# A nanobody against a DUF961 protein: the chemistry of a mixed surface

A surface that mixes oily and charged side chains poses a chemical problem: covering the oily ones sheds water favorably, but any charge buried alongside them needs a new partner. This site, on a DUF961 domain-containing protein from Bacillales, presented such a mixture across its strands and loops.

Target sequence: MSINVRDLLDASKLGKKGLVVEAPEPYTKYENGEKTDEIAGYRYQVILSASTWDKISIKVEESSPSIKKEQFQNDNPIPVIMEDLSANAYVTRDRRVGLSFKANSIHPEK

Starting nanobody: QVQLQESGGGLVQAGGSLRLSCAASGSTIPLRLVGWYRQAPGKQREFVAISIRKVEYYAGSVKGRFTISRDNAKNTVYLQMNSLEPEDTAVYYCNVYRNGRDYWGQGTQVTVSA

Predicted complex (target, then binder):
């Protein structure tokens, strides 16, 4: 099948606004199937407050996070804007289908 | 690993009230992000309420009637449901979110008769 699942998935209905609930955590690059020590970006835990209120993990390729731990004064969630949110499906080694999410940027709404 | 057990569901007449409880076990860390969702027969599970530390959010259909609360000393989450309507009939699920993972209870049935 020449159809790419990425081209069939449309994340725009999830909205651009969300709530970040904890400091993003770094994730590393993989080379030849193996984890390296190099940081590829940051993973954000986001509540989809503009749509389903589901909680998803979103990767952003960036050298530093847009939201730092210190910004969680009183542990309140931080409203954010997500730019170019996209989704892809993948098959695990256990032959289950998962979803992965990426965005070009995630930044505080103010 | 967190385990959740809901209780307090039942049959109630329209206009009545129920208080749901959700006991969390398997962790000593205070609950920070907790919620309630519900699923009526033949429908997708839908958001009811969520509490993130000191901030609470509600679905429009329940705002003003339902109140989420918690007792972190008891690791317990509550949902006070007032002015119940038949459309509130559903299985109600407690949810705890931590480290990118959702934990769910088995649900408690709430049935609101006309």
């Amino acid at each position: 099948m020449s159809i790419n699942v990425r081209d069939l998935l449309d994340a725009s209905k999830l909205g651009k606004k969300g709530l970040v609930v904890e400091a993003p955590e770094p994730y590393t690059k993989y080379e030849n199937g193996e984890k390296t020590d190099e940081i590829a970006g940051y993973r954000y835990q986001v509540i989809l407050s503009a749509s389903t209120w589901d909680k998803i993990s979103i990767k952003v390729e960036e050298s530093s996070p847009s939201i730092k731990k210190e910004q969680f004064q009183n542990d309140n969630p931080i409203p954010v804007i997500m730019e170019d949110l996209s989704a892809n499906a993948y098959v695990t080694r256990d032959r289950r289908v998962g979803l992965s999410f990426k965005a070009n940027s995630i930044h505080p709404e103010k | 690993q967190v385990q959740l057990q809901e209780s307090g569901g039942g049959l109630v007449q329209a206009g009545g009230s129920l208080r749901l409880s959700c006991a969390a076990s398997g962790s000593t860390i205070p609950l920070r992000l907790v919620g309630w969702y519900r699923q009526a027969p033949g429908k997708q599970r839908e958001f009811v309420a969520i509490s993130i530390r000191k901030v609470e959010y509600y679905a429009g259909s329940v705002k003003g009637r339902f109140t989420i609360s918690r007792d972190n000393a008891k690791n317990t989450v509550y949902l006070q449901m007032n002015s119940l309507e038949p459309e509130d009939t559903a299985v109600y699920y407690c949810n705890v979110y931590r480290n990118g993972r959702d934990y769910w209870g088995q649900g408690t049935q709430v049935t609101v008769s006309a």

All structures and binding effects described here came from computation, not measurement. Numbering runs sequentially along each chain, without an antibody scheme. Every substitution was in the binder, and each mutant was compared with the baseline, the best design up to that point.

## The loop around target Asp75

The first mutant was p.Arg53His, in CDR2, where the arginine lay against target Asp75 and formed a salt bridge with it. The change was predicted to help binding, and it entered the baseline. Histidine still touched Asp75 and added a hydrogen bond to the backbone of target Asn74. The salt bridge was apparently dispensable, perhaps because water competed for both charges.

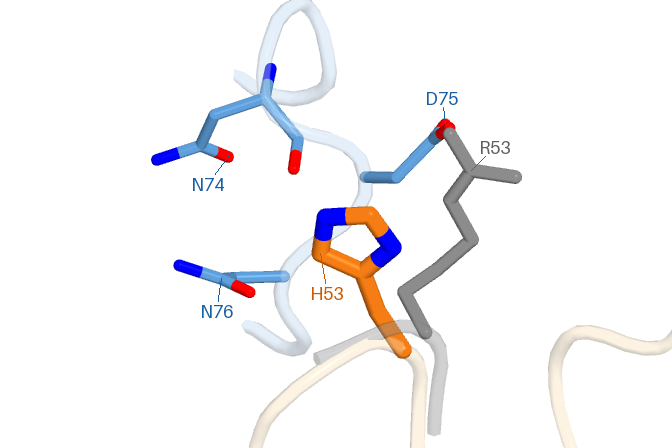
p.Arg53His beside target Asn74, Asp75 and Asn76, with the old side chain gray, the new one orange and target residues blue. Each close-up shows one of several predicted models, with close polar atoms joined by dashes; a bond that most other predictions lack is treated as absent in the text.

In p.Arg32Gly/p.Ile52Arg, the original CDR1 arginine had hydrogen-bonded to the backbone of target Val21 and Asp75, and the CDR2 isoleucine had rested on target Pro77. Against the baseline, the pair was predicted to make a far poorer binder. Gly32 made no lasting contact, while Arg52 took over those backbone bonds and His53 lost its own. Moving a charge into a nonpolar spot may have been costly, though the two effects could not be separated.

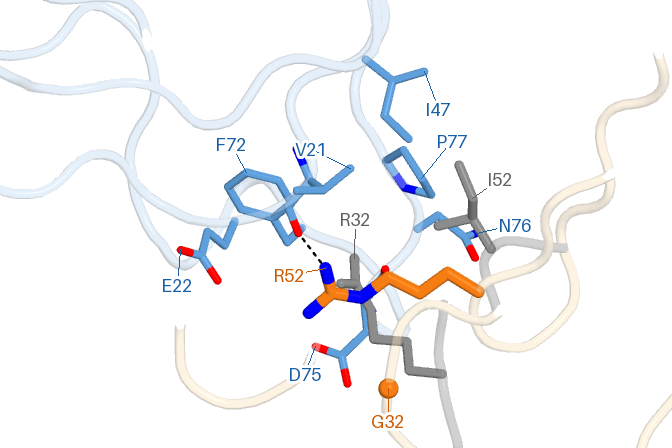
p.Arg32Gly/p.Ile52Arg with target residues including Val21, Asp75 and Pro77.

## CDR3 and target Glu22

Next came p.Tyr97Trp/p.Gly100Arg. Tyr97 had covered target Val21, Glu22 and Lys55 and hydrogen-bonded to Glu22, which Gly100 only grazed. The predicted effect was to strengthen binding, and both substitutions were carried forward. Trp97 gave up the hydrogen bond but also lay against target Gln45, and Arg100 formed salt bridges with target Glu22 and Glu25, despite the nearby positive charge of target Arg43. A broader ring and complementary charge were both plausible contributors.

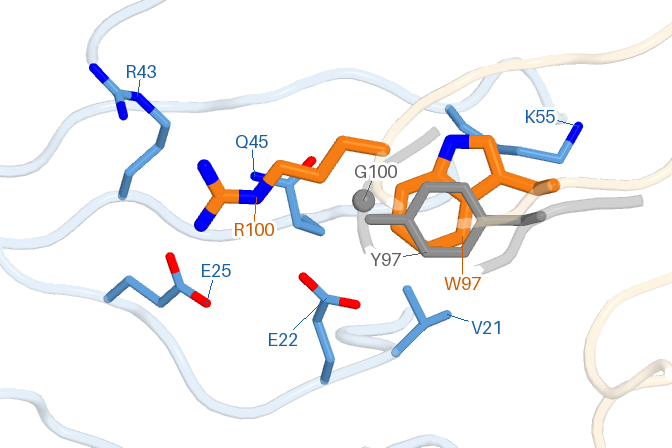
p.Tyr97Trp/p.Gly100Arg with target Val21, Glu22, Glu25, Arg43, Gln45 and Lys55.

## CDR2 and the surface around target Pro77

The mutant p.Ile52Phe replaced a side chain that touched target Ile47 and Pro77. With it, the target was expected to be held more weakly. The ring kept Pro77 but traded Ile47 for target Val21, Asp75 and Asn76, and binder Arg32 and His53 lost their backbone bonds to Asp75 and Asn74. Its bulk probably disturbed the fit against that loop.

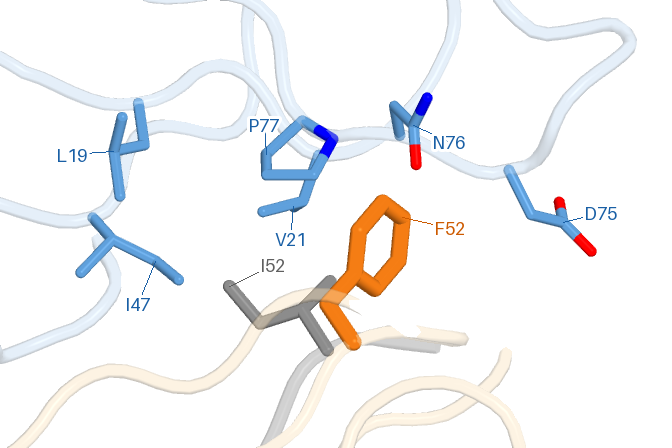
p.Ile52Phe with target Leu19, Val21, Ile47, Asp75, Asn76 and Pro77.

In p.Arg32Pro/p.Ile52Asn, the same isoleucine was replaced along with the arginine bonded to the backbone of target Val21 and Asp75. The change was predicted to hurt binding badly. The binder shifted on the target, with Pro32 touching Asp75 and Asn52 retaining only target Pro77. Proline cannot donate hydrogen bonds, and asparagine is a poor cover for nonpolar surface, so either could have contributed.

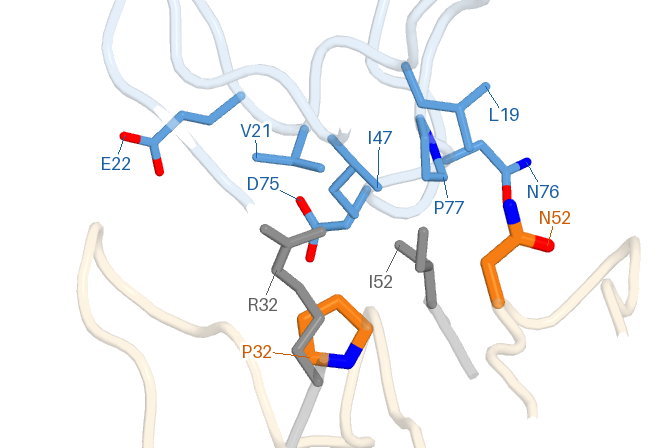
p.Arg32Pro/p.Ile52Asn with target residues including Val21, Ile47, Asp75 and Pro77.

The substitution p.Lys54Asn altered a CDR2 residue that only brushed target Asn76. It was predicted to leave the binder essentially unchanged and was not retained. Asparagine was just as peripheral, suggesting that neither side chain contributed much in this setting.

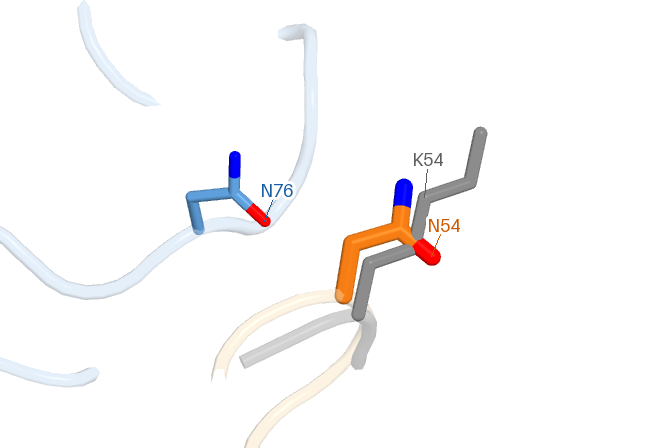
p.Lys54Asn beside target Asn76.

## The patch around target Leu19 and Trp53

The mutant p.Arg32Gln/p.Tyr57Ile replaced the backbone-bonding arginine and a CDR2 tyrosine that lay across target Leu19 and Trp53. Its modelled effect was to weaken binding greatly. Gln32 had no persistent partner, and Ile57 reached Trp53 but missed Leu19. Being hydrophobic may not have been enough at position 57, although the loss of Arg32 clouded that reading.

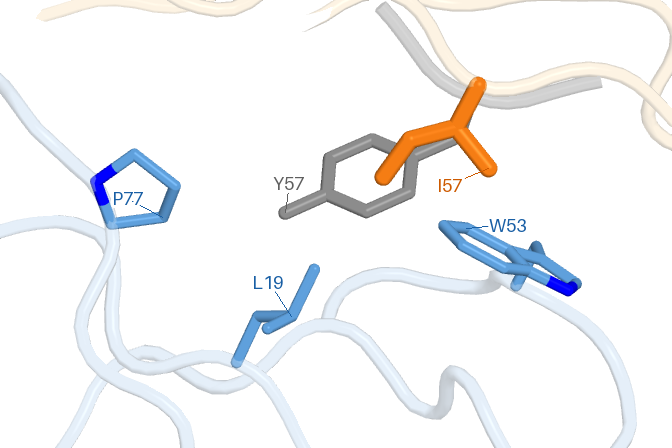
p.Tyr57Ile with target Leu19, Trp53 and Pro77.

With p.Tyr57Arg, the ring spanning target Leu19 and Trp53 was replaced on its own. The target was expected to be held far more weakly. Arginine also kept Trp53 and lost Leu19. This isolated the position, and suggested that a flexible, charged chain could not match an aromatic face over this patch.

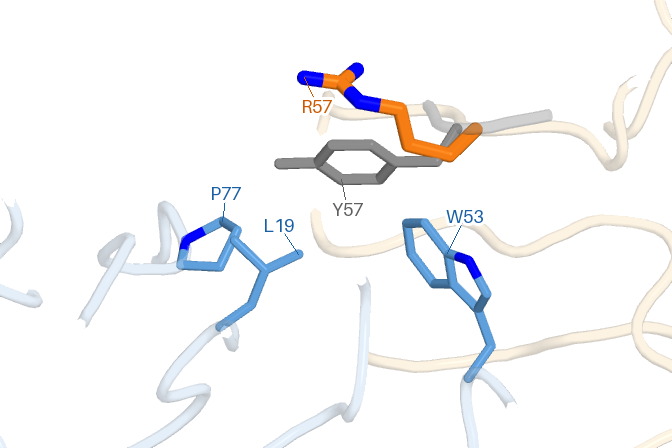
p.Tyr57Arg with target Leu19, Trp53 and Pro77.

The pair p.Ile52Val/p.Tyr57Phe trimmed the residue touching target Ile47 and Pro77 and the one touching target Leu19 and Trp53. The change was predicted to be about neutral, and the baseline stood. Val52 contacted target Val21 and Pro77, while Phe57 kept both of tyrosine's partners and added Pro77. The ring therefore seemed to matter more than its hydroxyl.

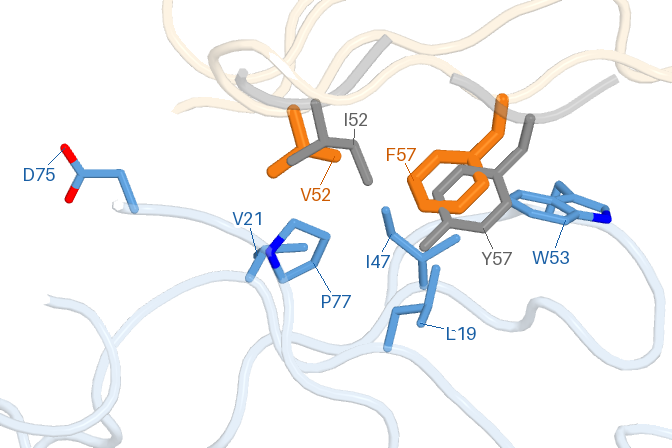
p.Ile52Val/p.Tyr57Phe with target residues including Leu19, Val21, Trp53 and Pro77.

## Around target Val21 and Ile47

In p.Arg32Gln/p.Trp97Tyr, the arginine bonded to the target backbone was exchanged together with the tryptophan covering target Val21, Glu22, Gln45 and Lys55. A poorer binder than the baseline was predicted. Gln32 again found no stable partner, and Tyr97 hydrogen-bonded to Glu22 but no longer covered Val21 or Gln45. This fitted a preference for the larger ring without establishing it.

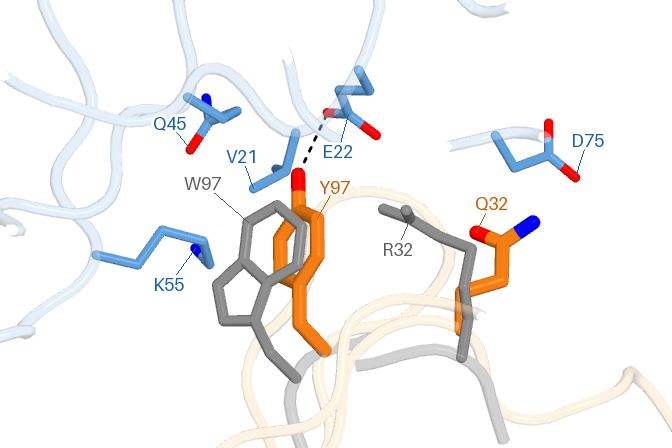
p.Arg32Gln/p.Trp97Tyr with target Val21, Glu22, Gln45, Lys55 and Asp75.

The single substitution p.Ile52Val shortened the side chain resting on target Ile47 and Pro77. Its computed effect was to leave binding about as it was, and isoleucine stayed. Valine exchanged Ile47 for target Val21, apparently an even trade. This also implied that Phe57 had been roughly neutral in the earlier pair.

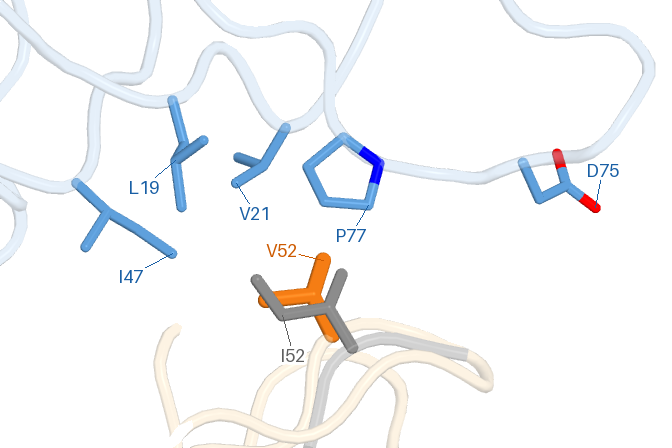
p.Ile52Val with target Leu19, Val21, Ile47, Asp75 and Pro77.

The mutant p.Ile50Thr/p.Tyr57Lys changed two CDR2 residues that touched target Trp53, the tyrosine also covering target Leu19. The target was expected to be held far more weakly. The binder could not be placed reliably, so no new contacts could be read. Making both neighbors of Trp53 more polar was a plausible cause, but an unconfirmed one.

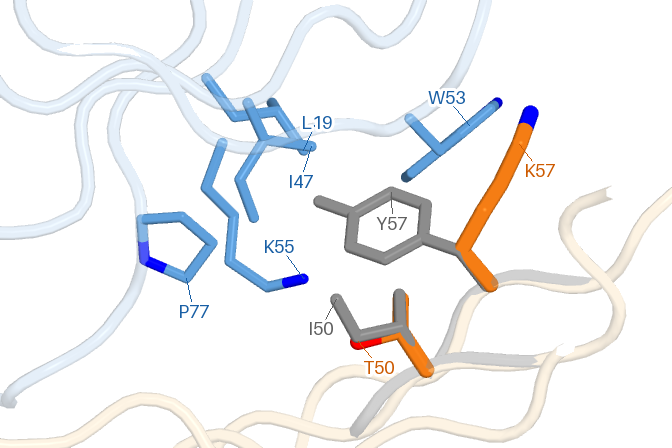
p.Ile50Thr/p.Tyr57Lys laid onto the baseline's pose, with target Leu19, Ile47, Trp53, Lys55 and Pro77.

In p.Leu33Tyr/p.Ile52Gln, the original CDR1 leucine had touched target Val21 and Lys55, and the isoleucine target Ile47 and Pro77. The change was predicted to hurt binding severely. Tyr33 left Lys55 for Ile47, and binder Tyr37 lost its hydrogen bond to Lys55. Gln52 bonded to the backbone of target Val21 and Asp75, while binder Arg32 lost its backbone bond to the latter. Crowding at 33 or polarity at 52 may have outweighed the new bonds.

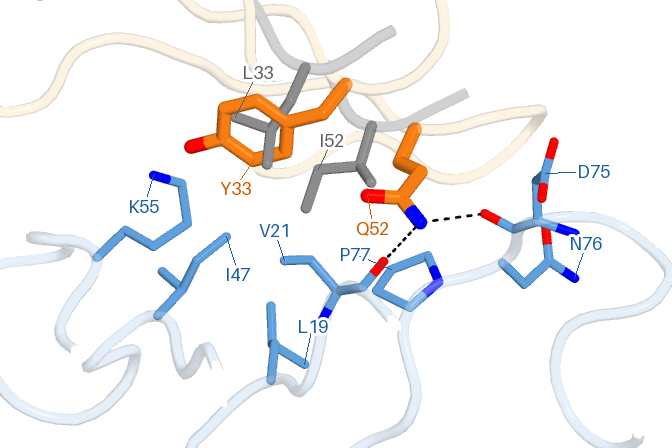
p.Leu33Tyr/p.Ile52Gln with target residues including Val21, Ile47, Lys55, Asp75 and Pro77.

## The charge of target Lys55

The substitution p.Asp102Tyr replaced the CDR3 aspartate that formed a salt bridge with target Lys55. It was predicted to give a poorer binder than the baseline. Tyrosine lay against the lysine without offsetting its charge, and binder Leu33 and Tyr37 lost their contacts with it. A lysine so enclosed by the binder probably needed a counter-charge.

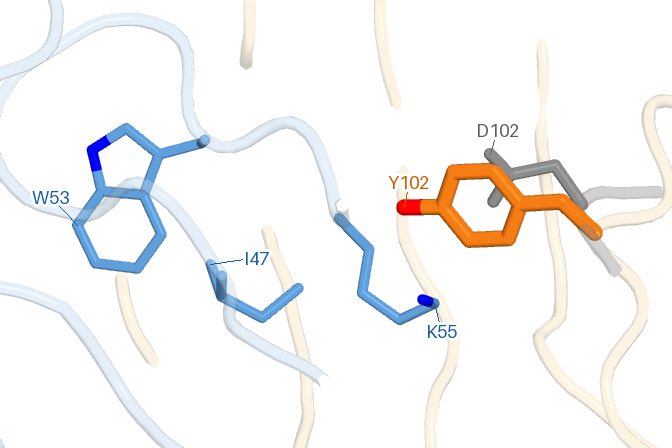
p.Asp102Tyr with target Ile47, Trp53 and Lys55.

The pair p.Tyr57Glu/p.Asp102Gln removed both that salt bridge and the ring over target Leu19 and Trp53. The modelled effect was to weaken binding greatly. Glu57 touched only Trp53, and Gln102 touched target Lys55 and bonded to its backbone. An uncovered leucine and an unpaired charge probably both counted.

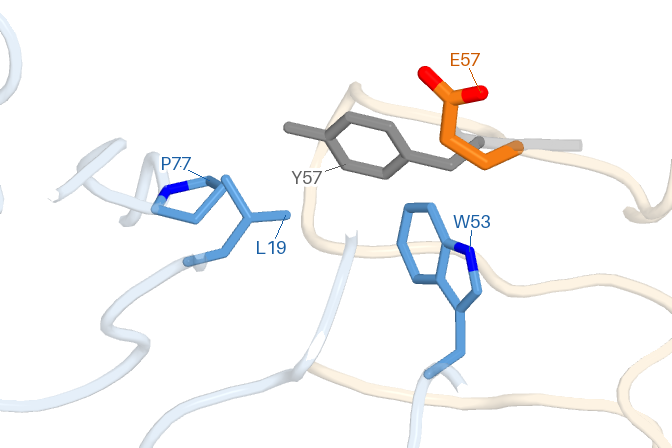
p.Tyr57Glu with target Leu19, Trp53 and Pro77.

## CDR2 from target Asn74 to Leu19

In p.His53Gly/p.Lys54Asn, the histidine had touched target Asp75 and bonded to the backbone of target Asn74, while the lysine skimmed target Asn76. The target was expected to be held more tightly, and this mutant became the baseline. Gly53 made only glancing contact, but Asn54 formed a backbone hydrogen bond with Asn76, and binder Ile52 and Tyr57 gained contacts with target Val21 and Pro77, respectively. Since Asn54 alone had been neutral, glycine probably let the loop settle differently, possibly with help from the asparagine.

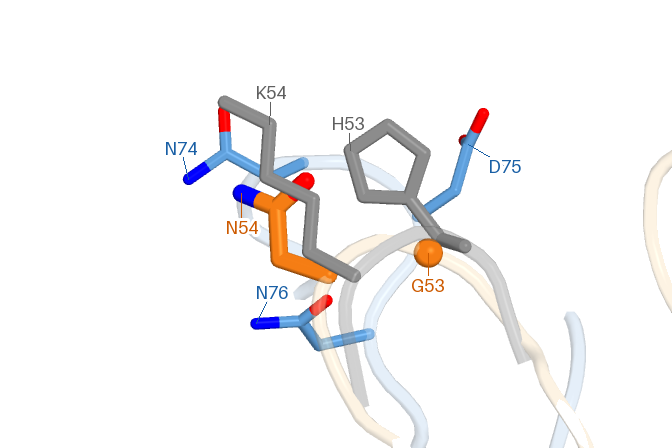
p.His53Gly/p.Lys54Asn beside target Asn74, Asp75 and Asn76.

The mutant p.Tyr57Ser/p.Asp102Gly replaced the ring now covering target Leu19, Trp53 and Pro77, and the salt-bridge partner of target Lys55. The change was predicted to hurt binding badly. Ser57 kept only Trp53, Gly102 made no lasting contact, and binder Tyr37 and Asn95 lost their hydrogen bonds to Lys55. Both the nonpolar patch and the lysine appeared to be left poorly served.

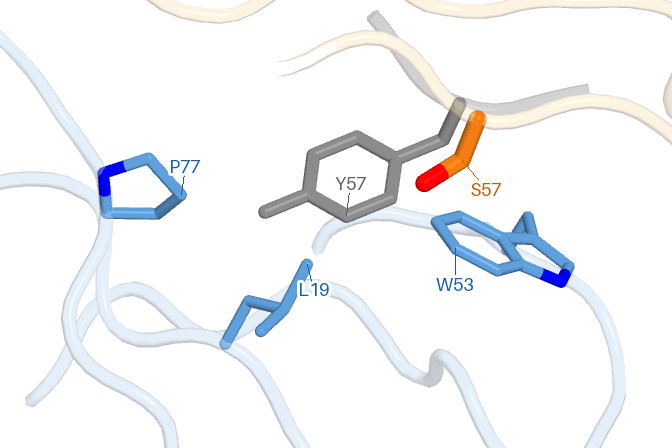
p.Tyr57Ser with target Leu19, Trp53 and Pro77.

## What this target wants from a binder

The best design carried p.Arg53Gly/p.Lys54Asn/p.Tyr97Trp/p.Gly100Arg. It was predicted to bind far better than the starting nanobody, with a confidently modelled interface.

Final nanobody: QVQLQESGGGLVQAGGSLRLSCAASGSTIPLRLVGWYRQAPGKQREFVAISIGNVEYYAGSVKGRFTISRDNAKNTVYLQMNSLEPEDTAVYYCNVWRNRRDYWGQGTQVTVSA

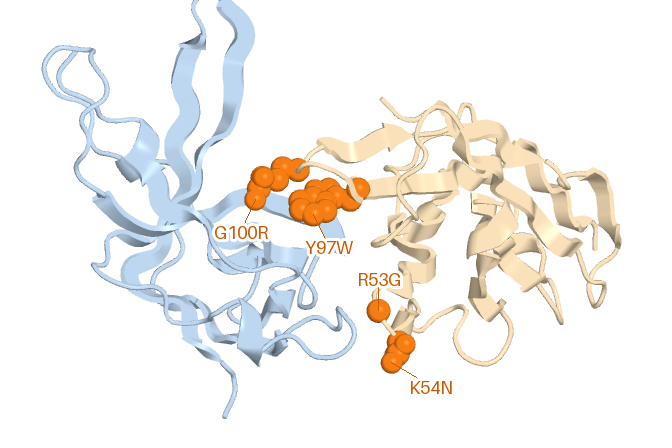
The whole final complex, with the target pale blue, the binder pale orange and side chains that differ from the start as orange spheres.

The predictions favored an aromatic ring at binder position 57, tyrosine or phenylalanine, over target Leu19, Trp53 and Pro77. At 52 they favored a compact branched hydrophobe, isoleucine or valine, near target Val21 and Pro77. At 102 they favored aspartate, pairing with target Lys55 alongside hydrogen bonds from binder Tyr37 and Asn95.

Other preferences rested on paired substitutions. Trp97 and Arg100 together suited the surface around target Glu22, Glu25 and Gln45, and Gly53 with Asn54 suited the loop at target Asn76. Arg32, Leu33 and Ile50 appeared worth keeping, though none was changed alone.

The predictions argued against replacing the ring at 57 with a nonaromatic side chain, placing bulk or probably polarity at 52, and leaving target Lys55 without a counter-charge.